The target is a C-type lectin domain-containing protein from oysters (Ostreidae), and the sequence used here may be just one domain of it.

Target sequence: MFSVNKNQRKCLCCPDLTGSDITDPEWESFIPPACATGYATYNYTDIQICLKYVSVPASYPEAAELCEAEGGDLIRLDSQLKHDIMTDYLVPIANGSTIDVWIQGEKYAGGYIFHDGSPFPTDFGTGTFCPVELNSDPNEIRFRAHGSTTFKCWDRAQHHLYSYLCEYYRRFTI

The binder is a nanobody of 112 residues, numbered sequentially along the chain rather than by an antibody scheme.

Starting design: EVQLVESGGGLVQAGGSLRLSCVASGITIRDRQMAWYRQPPGNERDWVATIRRSRTNYADSVKGRFTVSRDNAKNTLYLQMNSLEPEDTATYYCWDDVDDIWGQGTLVTVSS

Predicted starting complex, target first:
């Protein structure tokens, strides 16, 4: 995390850089760039989150591969903040219609995981974003966000076709 | 009321072809995700093919032999099945993702 003086481009966490610092290229590096073209930008504390809705339907493995080719992955909903950001982004896109988008999440023995193997959360403060037991089918079960003004996690076999949500992020270092 | 009615099943020799139809009523199938499934005798229902808008996906066992398509003017989903094998013998069902509706099925028997 870093502070930026919008009027004078000063780092509030640094010594006073008077005179020559306004034109210093190193000073300008504290201003986070926009996300890549086609991605919405969400700036938070020490991280920038970039989201892209892709309306062209794909199977889960294809969608994940396409997000990875752009340097990211399917959106990882590992906190209430991430869920709130996704909702804010998707509500205008849904525009009153019900939509479905692939999100990161896979069934394994004993529960559900993200692509890196860490546990998929079963509860985001409101209890039931993604139920613990969505389906007893084989290891083909994946997750999608379903909704219009609020979104819930729903399951579906990975071979079906949905729009999807890519995410990447960058951390700021000073 | 949403209904899906399959037809076009029958007896065919190995190496032959059939085209299945699924006529929808009560919904417009344009842009909907729809799929074909099949249930071999004594076995569980298996996924065959999915279509949504202009995109398609196929089970590995049927890739290159089966083609899913639709005719929006006739509100009809098709499954073109070529190079049929005895292992393709099954009751074929069409399925609508949005309403989770199944047809009653059409039997395909492939003789050796």
């Amino acid at each position: 995390m870093f502070s930026v003086n919008k009027n004078q481009r000063k780092c509030l966490c640094c010594p006073d850089l008077t005179g020559s610092d306004i034109t210093d290229p190193e000073w300008e590096s504290f201003i986070p760039p926009a996300c890549a073209t086609g991605y919405a930008t969400y700036n938070y504390t020490d991280i920038q989150i970039c989201l892209k809705y892709v309306s062209v339907p794909a199977s889960y493995p294809e969608a994940a591969e396409l997000c990875e080719a752009e340097g990211g992955d399917l959106i990882r909903l590992d906190s209430q903040l991430k869920h709130d950001i996704m909702t804010d982004y998707l509500v205008p896109i849904a525009n009153g219609s019900t939509i479905d988008v692939w999100i990161q999440g896979e069934k394994y023995a004993g529960g559900y995981i993200f692509h890196d193997g860490s546990p998929f959360p079963t509860d985001f403060g409101t209890g039931t974003f993604c139920p613990v037991e969505l389906n007893s089918d084989p290891n083909e079960i994946r997750f999608r966000a379903h909704g219009s003004t609020t979104f819930k996690c729903w399951d579906r076999a990975q071979h079906h076709l949905y729009s999807y949500l890519c995410e990447y992020y960058r951390r700021f270092t000073i | 009321e949403v209904q899906l009615v399959e037809s076009g099943g029958g007896l065919v020799q190995a190496g032959g072809s059939l085209r299945l139809s699924c006529v929808a009523s009560g919904i417009t199938i344009r842009d909907r995700q729809m799929a074909w499934y099949r249930q071999p005798p004594g076995n569980e229902r298996d996924w065959v093919a999915t279509i949504r808008r202009s995109r398609t996906n196929y089970a590995d066992s049927v890739k290159g032999r089966f083609t899913v398509s639709r005719d929006n003017a006739k509100n009809t989903l098709y499954l073109q099945m070529n190079s049929l094998e005895p292992e393709d013998t099954a009751t074929y069902y069409c399925w609508d993702d949005v309403d989770d509706i199944w047809g009653q099925g059409t039997l395909v028997t492939v003789s050796s």

The site on the target is mostly loop. One stretch supplies V56, P57 and S59, another supplies H159, H160, L161 and Y162, and R156 lies on a strand close by. The nanobody meets this surface with all three of its CDR loops and two framework residues, Y37 and W47.

All structures and outcomes here are computed predictions, not measurements. Each round mutates the template, meaning the best design so far, and is judged against it.

## Round 1: I51Y

Binder I51 lies in CDR2 and makes no consistent contact with the target. Replacing it with tyrosine is predicted to be neutral, so the template is unchanged.

The tyrosine makes no lasting contact either. A larger side chain probably has little to offer when it does not engage the partner, even within a binding loop.

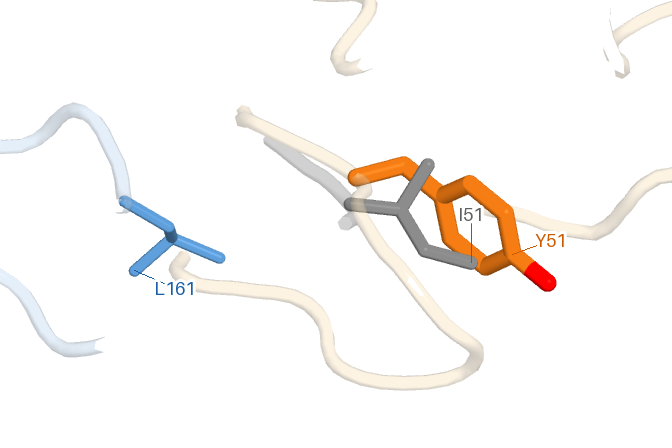
I51Y near target L161, with the old side chain in gray, the new one in orange and the target in blue. Only one of the repeated predictions is pictured each time, with dashes for its possible hydrogen bonds; the text counts only contacts that most of the models share.

## Round 2: Q33S

Binder Q33, in CDR1, rests against target H160 and L161 and forms a hydrogen bond with the L161 backbone. The serine variant underperforms in silico by a wide margin and is discarded.

It has no reliably modelled binding position, so there are no new contacts to inspect. Serine can also form hydrogen bonds, but it is much shorter than glutamine. It probably cannot reach the same backbone or cover the two neighboring side chains.

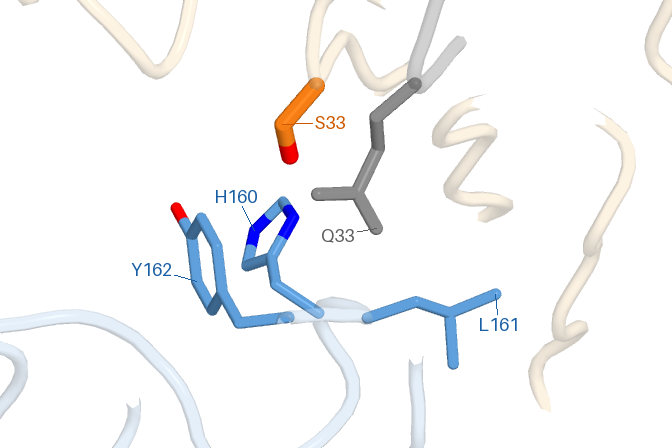
Q33S with target H160, L161 and Y162.

## Round 3: R53L

In CDR2, binder R53 lies against target P57 and hydrogen-bonds to the backbone of target S55. Leucine here is predicted to be beneficial, and R53L enters the template.

L53 keeps the contact with P57 and gives up the hydrogen bond. A proline ring offers a nonpolar surface, which plausibly suits a compact hydrocarbon better than a long, charged side chain. The lost bond may have been worth little, since water competes for such bonds at a protein's surface.

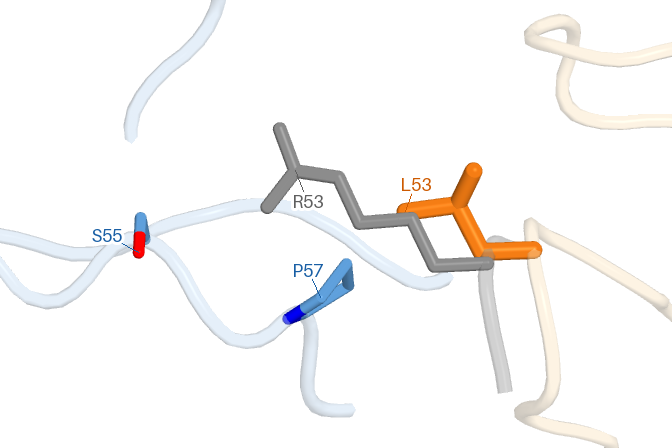
R53L with target S55 and P57.

## Round 4: R52K

Next door in CDR2, binder R52 touches both target P57 and L161 and hydrogen-bonds to the L161 backbone. The lysine variant outperforms the template in silico and replaces it, carrying R53L + R52K.

K52 touches the same two residues without the hydrogen bond, so the contacts do not explain the gain. Both side chains are positively charged, and arginine's broad guanidinium group may simply be an awkward fit here.

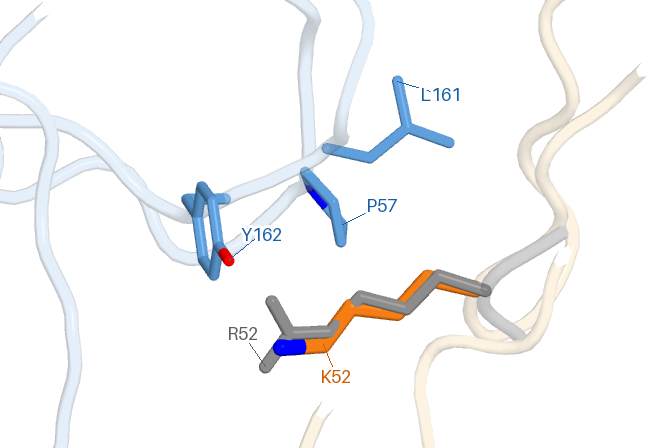
R52K with target P57, L161 and Y162.

## Round 5: D99L

Binder D99 belongs to CDR3 but has no persistent partner on the target. With leucine in its place, the design performs about the same in silico, and D99 stays.

L99 finds no partner either. Trading a negative charge for a hydrophobic group is a big chemical change, but it seems to happen too far from the target to matter.

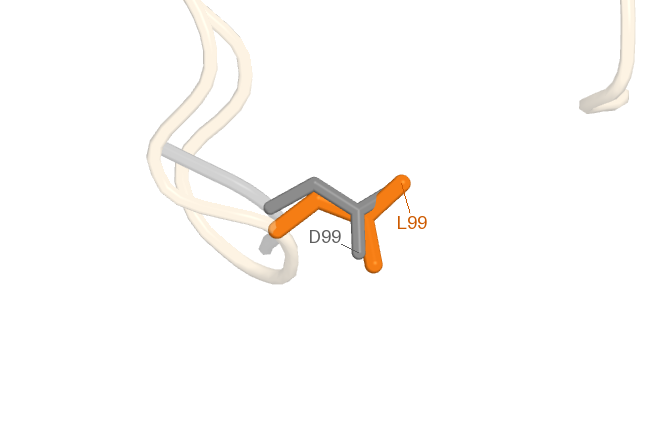
D99L, with no target residue close enough to be drawn.

## Round 6: S54G

Binder S54 sits in CDR2 without regularly touching the target. Removing its side chain with glycine is predicted to be neutral, and the template keeps serine.

G54 also stays clear of the target. Glycine allows the backbone more conformations, but that freedom brings no evident benefit or cost in this template.

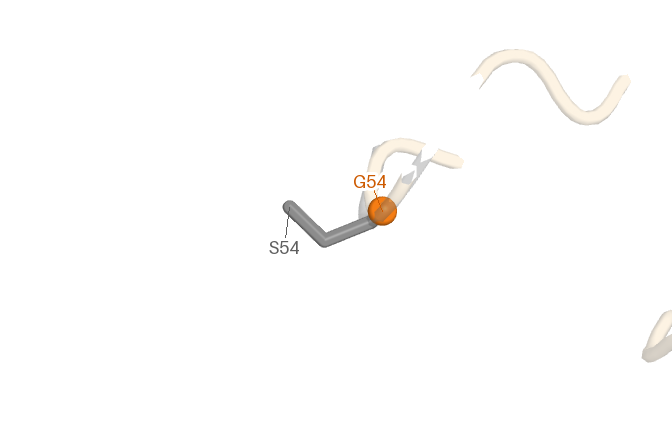
S54G, with no target residue near enough to appear.

## Round 7: A35L

Binder A35, at the end of CDR1, only grazes target H160. Enlarging it to leucine is predicted to be strongly deleterious, and the mutation is dropped.

L35 does make fuller contact with H160, but its neighbors pay for it. Binder Y37 and T50 both lose their hydrogen bonds to that histidine, and T50 no longer rests against it. The likely reading is that alanine leaves room for the ring, while leucine crowds it away from its partners. A new contact has to be weighed against those it displaces.

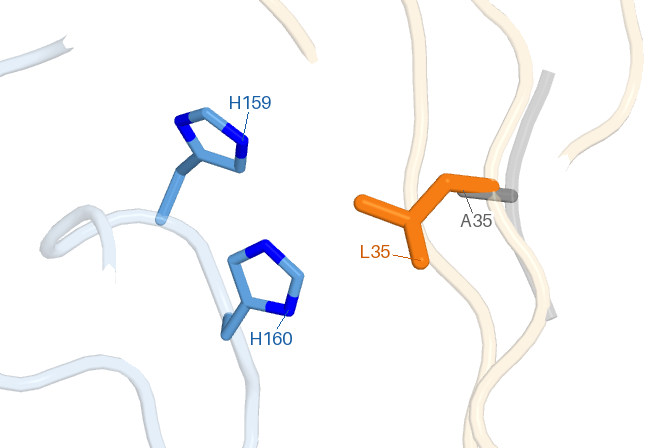
A35L with target H159 and H160.

## Round 8: T50N

Binder T50, in CDR2, hydrogen-bonds to target H160 and lies against both H160 and L161. Asparagine makes no appreciable difference in silico, so threonine remains.

N50 still touches L161, but its hydrogen bond goes to the backbone of target H159 instead. Binder N57 also gains a contact with L161. These gains may offset what is lost at H160. The result further suggests that losing the T50 hydrogen bond was not the whole problem in round 7.

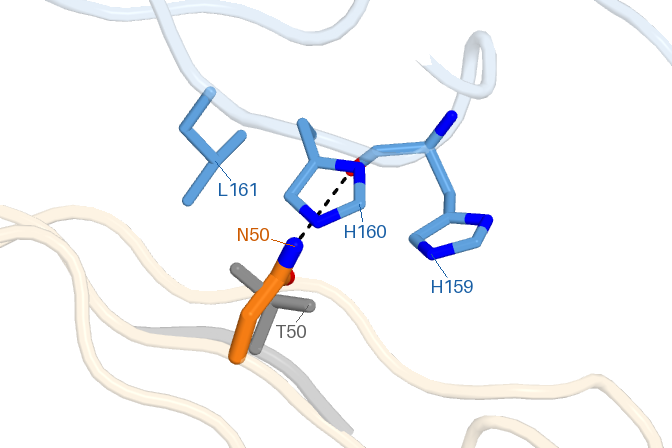
T50N with target H159, H160 and L161.

## Round 9: T56V

Binder T56, also in CDR2, just brushes target L161. The change to valine is predicted to be neutral and is not kept.

Valine has nearly the shape of threonine, with a methyl group in place of the hydroxyl, and its contact with L161 is just as faint. Extra hydrophobicity probably counts for little when so little surface is shared.

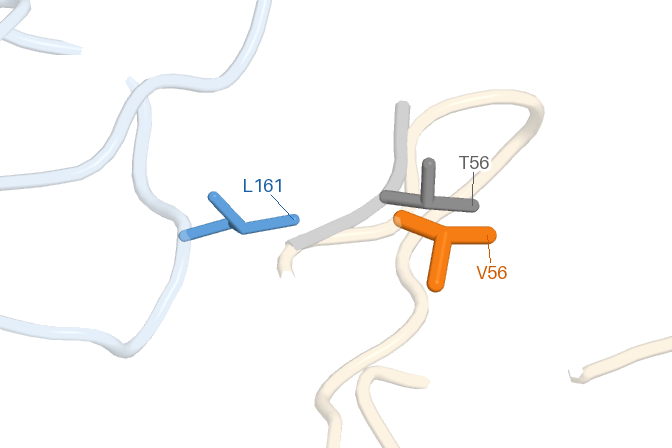
T56V with target L161.

## Round 10: A35K + K52R + D97N

In the template, binder A35 grazes target H160, and K52 lies against target P57 and L161. Binder D97, in CDR3, forms a salt bridge with target R156 and both touches and hydrogen-bonds to target Y162. Together, the three mutations underperform severely in silico, and none is retained.

The complex cannot be modelled with confidence, and the blame cannot be assigned to one mutation. A35K puts a long, charged side chain where leucine already seemed too large. D97N removes the charge that pairs with R156. K52R restores a residue that was less favored in round 4 but still allowed a modelled complex, which makes it the weakest suspect.

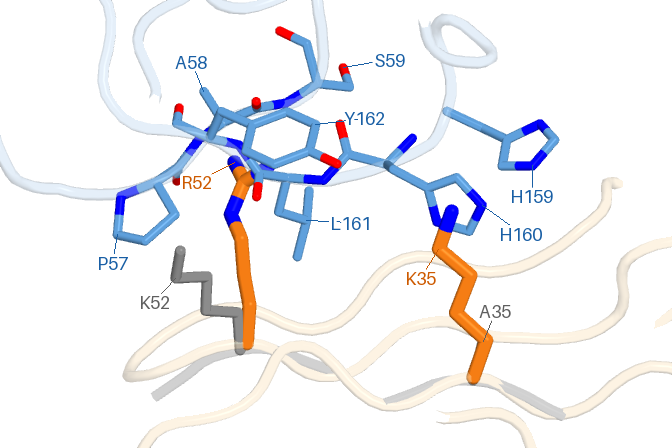
K52R and A35K, overlaid on the template's pose, with target P57, H159, H160, L161 and Y162 among the residues drawn.

## Round 11: K52Y

Binder K52 spans target P57 and L161 from CDR2. Tyrosine at this position comes out level with the template in silico, and lysine stays.

Y52 touches the same pair. An aromatic ring can apparently cover them about as well as the hydrocarbon part of lysine, so a positive charge does not seem to be required. Bulk alone is also unlikely to explain why arginine fared less well.

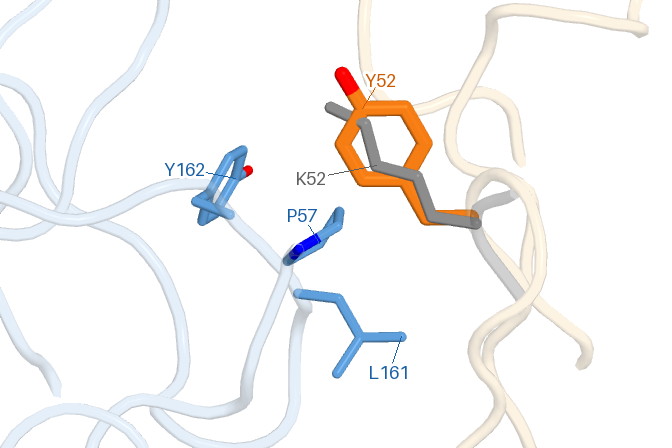
K52Y with target P57, L161 and Y162.

## Round 12: D97Q

Binder D97 links CDR3 to the target through its salt bridge with R156 and its hydrogen bond and close contact with Y162. Glutamine is predicted to be highly deleterious, and the template stands.

No dependable binding position emerges for this variant. Glutamine remains polar, but it is uncharged and one carbon longer. It cannot form the salt bridge and may be poorly placed for Y162. This time the mutation is alone, so position 97 is sensitive in its own right.

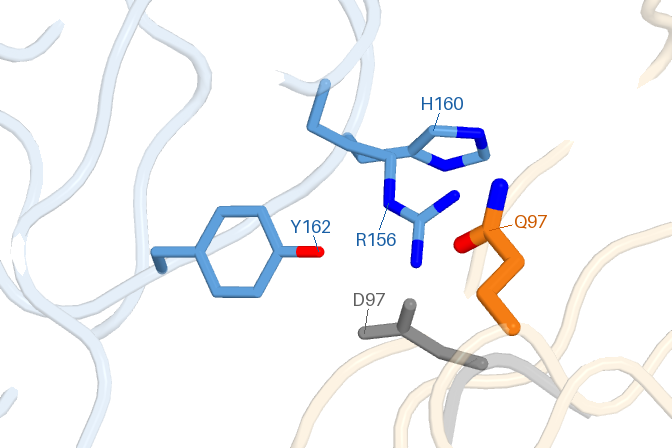
D97Q, overlaid on the template's pose, with target R156, H160 and Y162.

## Round 13: K52N + S54G + R55K

All three mutations fall in CDR2. Binder K52 touches target P57 and L161, while S54 has no regular contact. In this template, binder R55 hydrogen-bonds to the backbone of target P57 and forms a salt bridge with target E62. The combination outperforms the template in silico, and all three mutations are carried forward alongside R53L.

N52 keeps both contacts and adds a hydrogen bond to the L161 backbone. G54 remains out of contact. K55 gives up both polar interactions and lies against target V56 instead.

The short amide of N52 may make its bond without arginine's awkward fit, but the gain belongs to the set. S54G was neutral alone, which points toward the other two mutations without separating them.

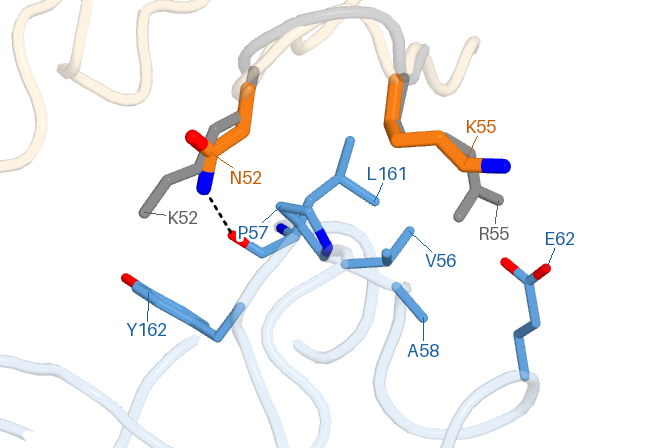
R55K and K52N with target V56, P57, A58, E62, L161 and Y162.

## Round 14: N52V

Binder N52 now contacts target P57 and L161 and hydrogen-bonds to the L161 backbone. The valine variant underperforms in silico, so asparagine is retained.

V52 touches both residues, but its side chain cannot form a hydrogen bond, and binder L53 loses contact with P57. New hydrogen bonds from binder Q33 to target H160 and from the binder's D97 backbone to target R156 do not appear to compensate.

The missing bond at position 52 may contribute, although lysine outperformed arginine without it. Valine also branches close to the backbone, unlike the other residues tried here, and may shift the loop enough to pull L53 away.

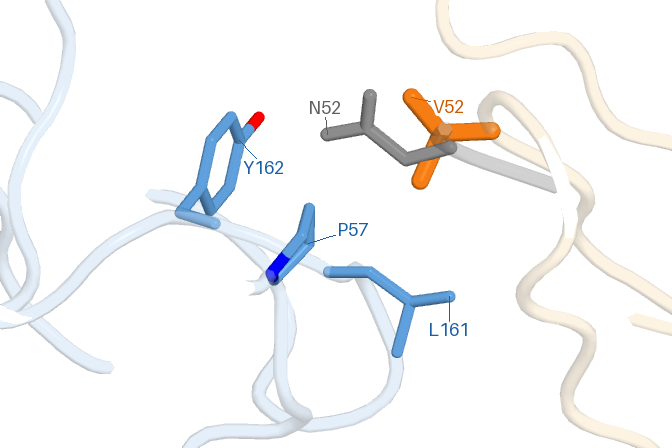
N52V with target P57, L161 and Y162.

## Round 15: T50S

Binder T50 still hydrogen-bonds to target H160 and touches H160 and L161. Trimming it to serine is predicted to be neutral, and the template is left as it is.

S50 keeps the hydrogen bond and the L161 contact but no longer sits snugly against H160. Elsewhere, binder Q33 gains a hydrogen bond to H160, and binder K55 gains contact with target P57. As in round 8, the interface seems able to adjust around a small polar residue here.

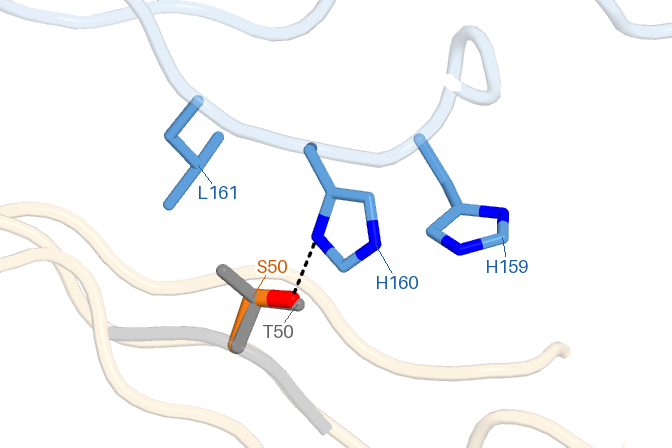
T50S with target H159, H160 and L161.

## Round 16: D97L

Binder D97 continues to pair with target R156 and to touch and hydrogen-bond to target Y162. Leucine is predicted to be markedly deleterious and is rejected.

The modelling gives no trustworthy placement for this variant. Leucine branches much as aspartate does, but its side chain offers neither charge nor hydrogen bonding. Every replacement tried at position 97 removes the negative charge, which makes the lost salt bridge the simplest shared explanation.

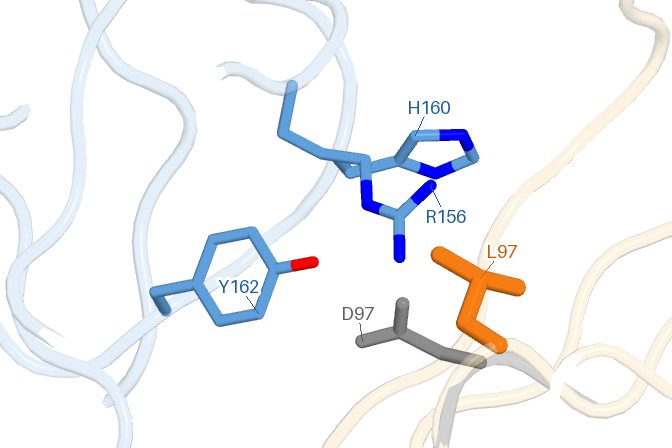
D97L, overlaid on the template's pose, with target R156, H160 and Y162.

## The final design

The best design is the template from round 13, which differs from the start by R52N + R53L + S54G + R55K, all in CDR2. It outperforms the starting design in silico by a large margin, and its interface is modelled with confidence.

Final design: EVQLVESGGGLVQAGGSLRLSCVASGITIRDRQMAWYRQPPGNERDWVATINLGKTNYADSVKGRFTVSRDNAKNTLYLQMNSLEPEDTATYYCWDDVDDIWGQGTLVTVSS

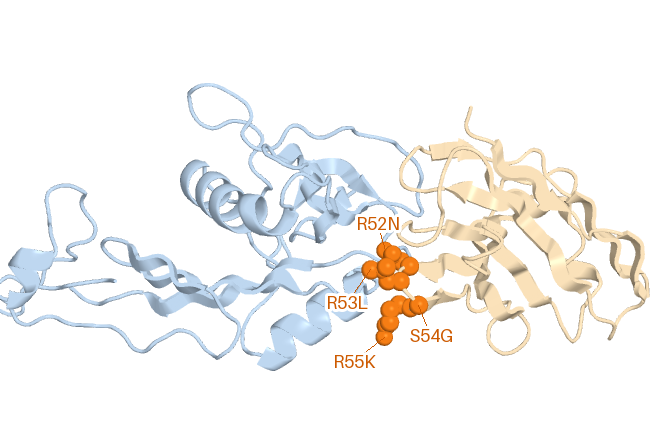
The whole final complex, with the target in pale blue, the binder in pale orange and the side chains that differ from the start as orange spheres.

## What this target wants

The predictions favor a binder that surrounds the target's H159 to Y162 loop and pairs with target R156. Binder Q33 appears to need the reach to bond with the L161 backbone, and position 97 favors a negatively charged aspartate facing R156 and Y162. Position 35 is best left small, with room for target H160. Binder Y37 and W95 also contact H160, while W47 and N57 engage target H159, although none of these four was varied.

In CDR2, the predictions favor nonpolar leucine at position 53 against target P57. At position 52, lysine and tyrosine serve about equally, and the best design has asparagine, accompanied by G54 and K55. Position 50 accepts any of the small polar residues tried, and the single mutations at binder positions 51, 54, 56 and 99 make little difference.

The predictions argue against shortening Q33 to serine, crowding position 35, removing the charge at 97, placing arginine or valine at 52, and returning to arginine at 53.